# Side-chain swaps in a nanobody against dephospho-CoA kinase

The starting design is a 123-residue nanobody modelled against the C-terminal part of dephospho-CoA kinase.

Target sequence: MIICVCGMIGAGKSLYCKGKNGIVSDCDELGDKEKQLDFTLENELKSENIYHITCYPTQKEREIFKNMDVKYIWINTTYSQCRNNILRRGRERDLKNMVAVLQRNEDILNRYLHSEIRFEVIDIFQTNERW

Starting nanobody: QVQLQESGGGLVQAGGSLRLSCAASGRTSSLHTVGWFRQAPGKEREFVTAILLNNDIANYADSVKGRFTISRDNAKNTAYLQMNSLKPEDTAVYYCAGSANGPSVLAEGYDYWGQGTQVTVSS

Computed backbone of the complex, before any changes:
């Protein structure tokens, strides 16, 4: 099964995948989205689960995954907690470009809000805002 | 199981305002998203708005943006739809919808539904 692990930058997508039984497909390790997608497709039958990490699935990913055994999850970390996580981790590329990173998170969140995908919601960090 | 109950519908003149309520009961802690849909006679149920319960971020259909506001009261397990500057084309049955999953602009994305409340906007 392909498990498409989605969420904002700083949401904890890699942390969620840590210790999972399966192959992890991460664009940050593979260089670009095309190489990541090729890796996911080449390895999806080699393990019970493959964790495809993305902020939000692209149109191409959605089309290819449409006829496959896929589950979409949303790492449900708030915008403000994502910002705090980014600052705490201190990654040089993110700290140099914080305005751009936060604007991308606004776009990612907006895509999630307008989504036609049925996301399973996963909480990594505690929140008191639920009913 | 979650139960949703709408209230606040009625008859109002164009340009007027109404406030709808959606009271949730049962396993309300399982909800992630609450939204409003509406259905005019002879039309399909259409998306109006949805709110994420963990951070109060909301999405609105273009046709209501700037006129409608969704909000919630966590202590009462209640969502509200404030409808301002109402137009005759806003006439519909309004449905509250809830999901344990992420938000959707499609009705199929929601697991729990109220019975609906009629809103009628006269010229």

Numbering runs sequentially along each chain, with no antibody scheme. The nanobody's CDR2 and CDR3 meet a target helix bearing Y112, L113 and H114, and CDR3 follows the adjoining loop from S115 to F119. Residues from CDR1, CDR2 and the framework surround target W131. All structures and outcomes here come from computer models, not from measurement.

## G109A

Problem: G109 in CDR3 hydrogen-bonds through its backbone to target R118. What does adding a methyl group do?

Solution: The mutant ranks about level with the starting design, which remains the current lead. A109 only grazes R118 and the hydrogen bond is gone, suggesting that this bond matters little.

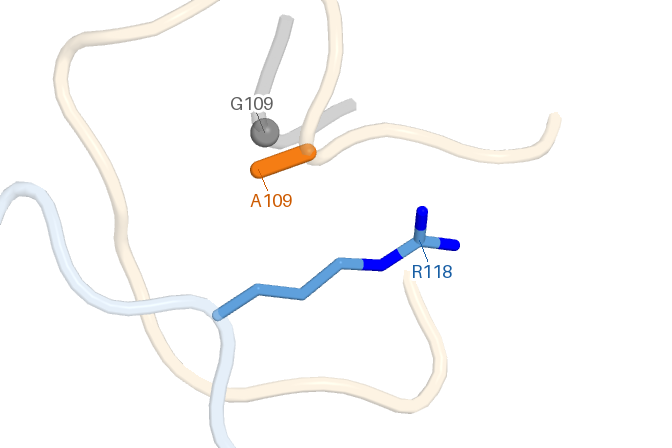
G109A beside target R118, with the old residue gray, the new one orange and target residues blue. Each close-up shows one of several predicted models, with close polar atoms joined by dashes; only those that persist from model to model count as bonds in the text.

## L106H

Problem: L106 in CDR3 rests against target E116. How does histidine compare?

Solution: It ranks lower. H106 hardly reaches E116, binder V105 loses its contacts with target H114 and S115, and binder G109 loses its bond to target R118. The polar ring probably unsettles this stretch of CDR3.

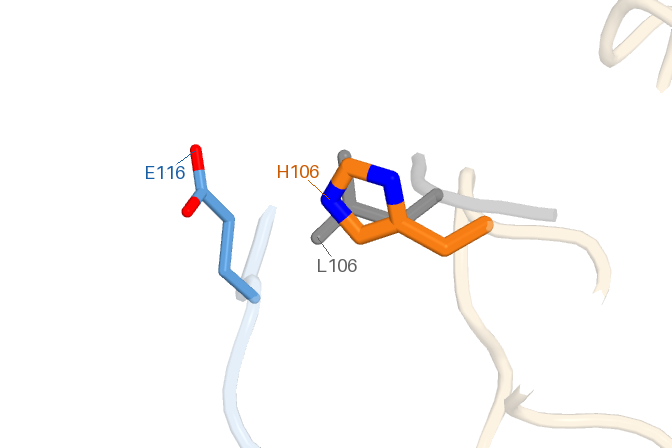
L106H beside target E116.

## N59L

Problem: N59 in CDR2 lies against target L113 and H114, hydrogen-bonding to H114 and the L113 backbone. What follows a swap to leucine?

Solution: The predicted loss is large, and the nanobody can no longer be placed reliably. Leucine is similar in size but its side chain cannot hydrogen-bond, so the amide likely anchors CDR2 to the helix.

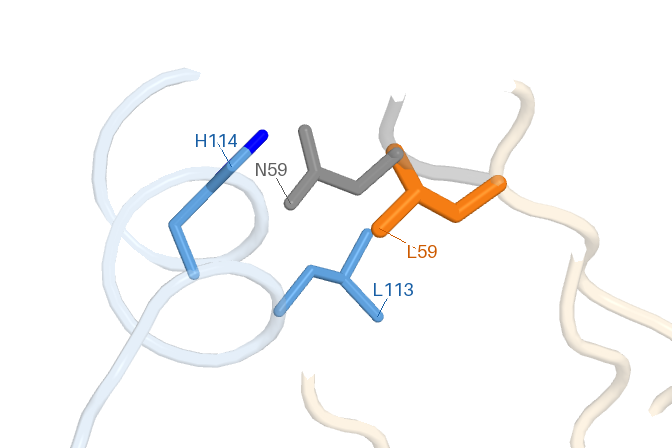
N59L with target L113 and H114.

## N101A

Problem: N101 in CDR3 contacts target R118 and F119. How does trimming it to alanine affect the design?

Solution: The mutant comes out far ahead in the prediction and becomes the current lead. A101 keeps only the R118 contact, while binder H32 and E108 lose hydrogen bonds to target Y112 and R118, respectively. These losses do not explain the gain; perhaps a smaller residue lets the loop settle with less strain.

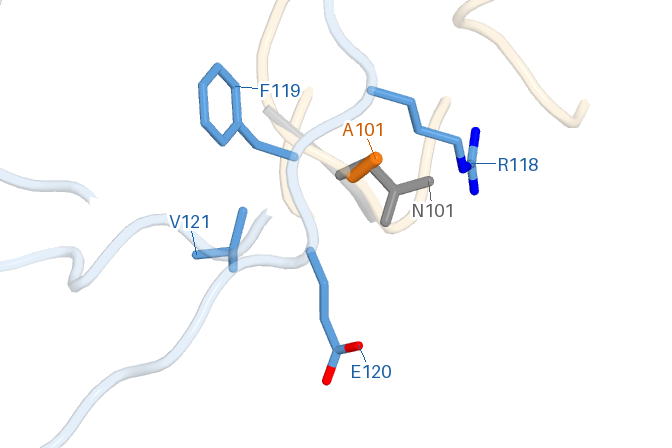
N101A with target R118, F119, E120 and V121.

## A101P

Problem: The binder's new A101 sits against target R118. What if it becomes proline?

Solution: It is predicted to bind far worse, although P101 still meets R118 and binder L52 gains contact with target Y112. The contacts offer no explanation. Proline's rigid backbone may strain neighboring G102, which pairs with the backbone of target F119.

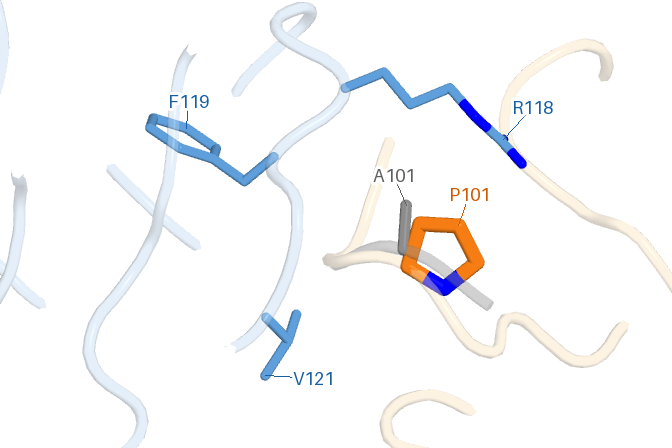
A101P with target R118, F119 and V121.

## I57S

Problem: In the current lead, I57 of CDR2 leans on target L113. How does a small, polar serine fare?

Solution: The swap brings a predicted gain and is carried forward with N101A. S57 still touches L113, binder L52 meets target Y112, and binder N54 and N74 gain hydrogen bonds to target N76 and the E129 backbone, respectively. Less bulk may let the surrounding residues seat better.

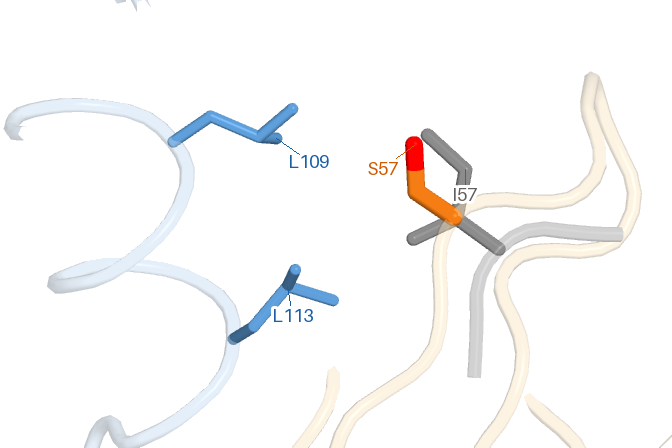
I57S with target L109 and L113.

## A101I

Problem: Binder A101 contacts target R118 with only a methyl for a side chain. What does isoleucine do there?

Solution: The mutant ranks far lower and yields no dependable model of the complex. Taken with asparagine and proline, this suggests a position that needs both little bulk and an unconstrained backbone.

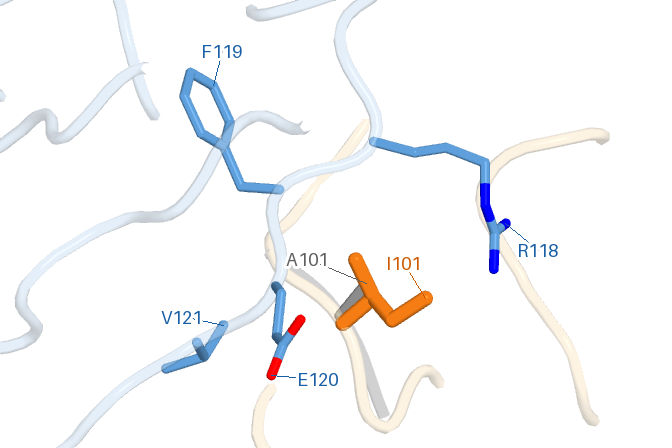
A101I with target R118, F119, E120 and V121.

## P103W

Problem: P103 in CDR3 nestles against target Y112 and L113. How does tryptophan fare on this hydrophobic patch?

Solution: It falls far behind in the prediction, leaving the nanobody's position uncertain. The indole may be too large, and the loop may also depend on proline for its shape.

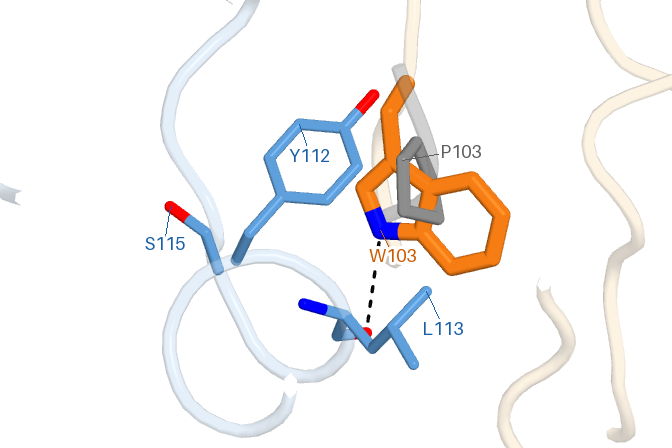
P103W with target Y112, L113 and S115.

## S99K

Problem: S99 in CDR3 only brushes target R118. What happens with the longer lysine?

Solution: A large predicted loss follows, with no trustworthy arrangement of the two proteins. A positive charge near arginine could be repelled, or the long chain could crowd the loop.

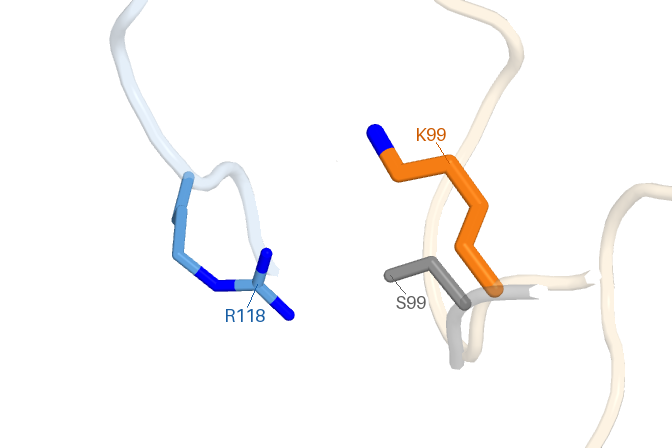
S99K beside target R118.

## S104A

Problem: S104 in CDR3 lightly touches target S115 and E116. What does removing its hydroxyl change?

Solution: The mutant is predicted to bind worse. A104 skims target L113 and S115. Binder H32 and N54 gain contacts with target Y112 and T78, respectively, but target L113 loses its contact with binder S57 and its backbone bond to binder N59. A polar residue here may help keep the nanobody aligned on the helix.

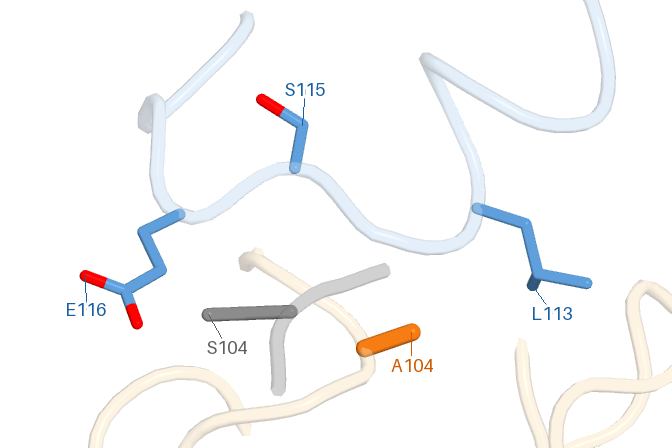
S104A with target L113, S115 and E116.

## L53D

Problem: L53 in CDR2 lies against target W131. How does aspartate compare?

Solution: It comes out behind in the prediction. D53 hydrogen-bonds to target N76 and touches target R130, but both it and binder A79 lose contact with W131, while binder R72 gains it. The new contacts apparently cannot replace hydrophobic cover for the indole.

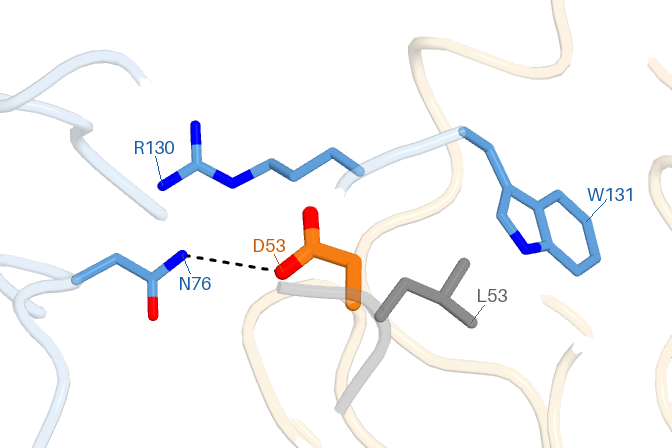
L53D with target N76, R130 and W131.

## G109I

Problem: Binder G109 offers target R118 a backbone hydrogen bond. What does a bulky, branched side chain do?

Solution: The ranking is essentially unchanged, so glycine stays. I109 keeps the bond and also rests on R118, while binder N74 loses its bond to the target E129 backbone. As with alanine, the position seems tolerant.

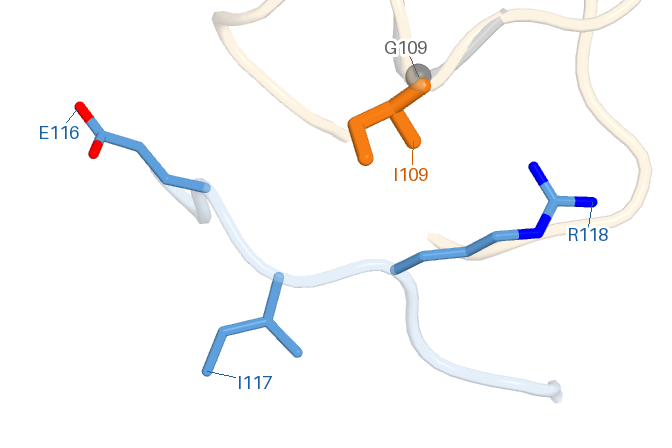
G109I with target E116, I117 and R118.

## D111Q

Problem: D111 in CDR3 forms a salt bridge with target R118. What is the effect of neutral glutamine?

Solution: The mutant is predicted to bind far worse. Q111 scarcely reaches R118, which suggests that the charge pairing is a major support for CDR3.

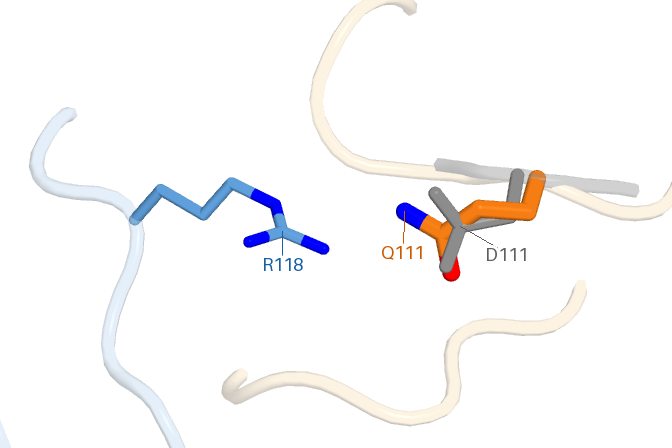
D111Q beside target R118.

## N55Q

Problem: N55 in CDR2 makes marginal contact with target T78. What does lengthening it by one methylene do?

Solution: The mutant ranks higher and becomes the current lead. Q55 lies against T78 and hydrogen-bonds to the target Y79 backbone, so extra reach is the likely benefit. Binder N54 and V105 gain contacts with target T78 and E116, respectively, though binder H32 loses a bond to target R130.

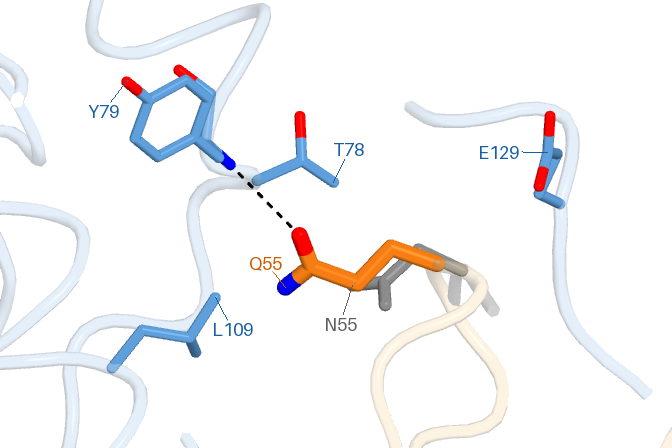
N55Q with target T78, Y79, L109 and E129.

## S104D

Problem: Binder S104 sits at the fringe of target S115 and E116. How does a negative charge fare there?

Solution: The prediction is about even, and serine is kept. D104 contacts E116 despite their like charges. Since alanine ranks lower, polarity may matter more here than the exact side chain.

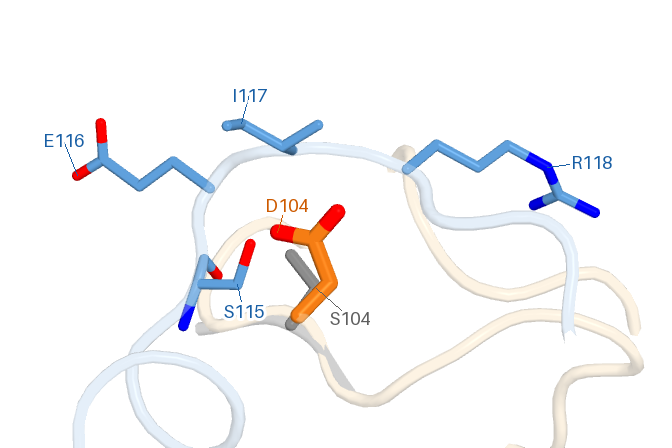
S104D with target S115, E116, I117 and R118.

## L106I

Problem: Binder L106 rests on target E116. What changes with its isomer, isoleucine?

Solution: There is no clear predicted gain or loss, and leucine stays. I106 keeps the E116 contact. Either aliphatic side chain seems to fit where histidine does not.

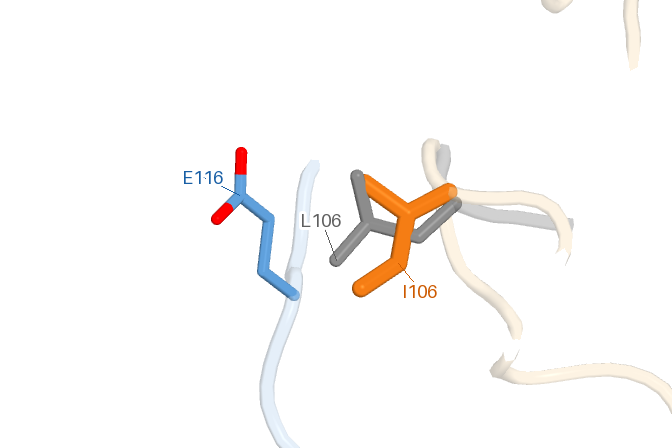
L106I beside target E116.

## The resulting design

The best design overall carries N55Q/I57S/N101A. It ranks far higher than the start, and its interface is modelled with confidence.

Final nanobody: QVQLQESGGGLVQAGGSLRLSCAASGRTSSLHTVGWFRQAPGKEREFVTAILLNQDSANYADSVKGRFTISRDNAKNTAYLQMNSLKPEDTAVYYCAGSAAGPSVLAEGYDYWGQGTQVTVSS

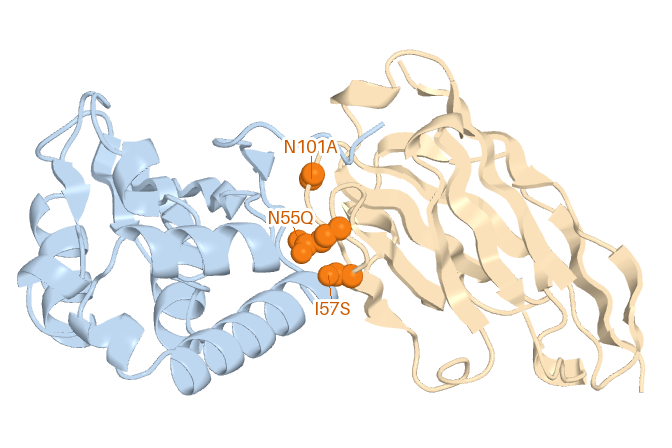
The whole final complex, with the target pale blue, the nanobody pale orange and the N55Q/I57S/N101A side chains as orange spheres.

## What this target wants from a binder

The predictions favor three anchoring regions. At the target's Y112 to H114 helix, they favor a hydrogen-bonding amide at binder position 59 and a compact proline at 103. At target R118, they favor a negative charge at binder 111 and a small alanine at 101. Around target W131, they favor hydrophobic cover that includes binder L53.

Elsewhere on the binder, the models prefer a small serine at 57, a glutamine at 55 that reaches the target backbone, a polar residue at 104 and an aliphatic one at 106. Position 109 accepts glycine, alanine or isoleucine.

The largest predicted losses come from removing the binder's amide at 59 or charge at 111, or from placing proline or isoleucine at 101, tryptophan at 103 or lysine at 99. Aspartate at 53, alanine at 104 and histidine at 106 are also disfavored, though less severely.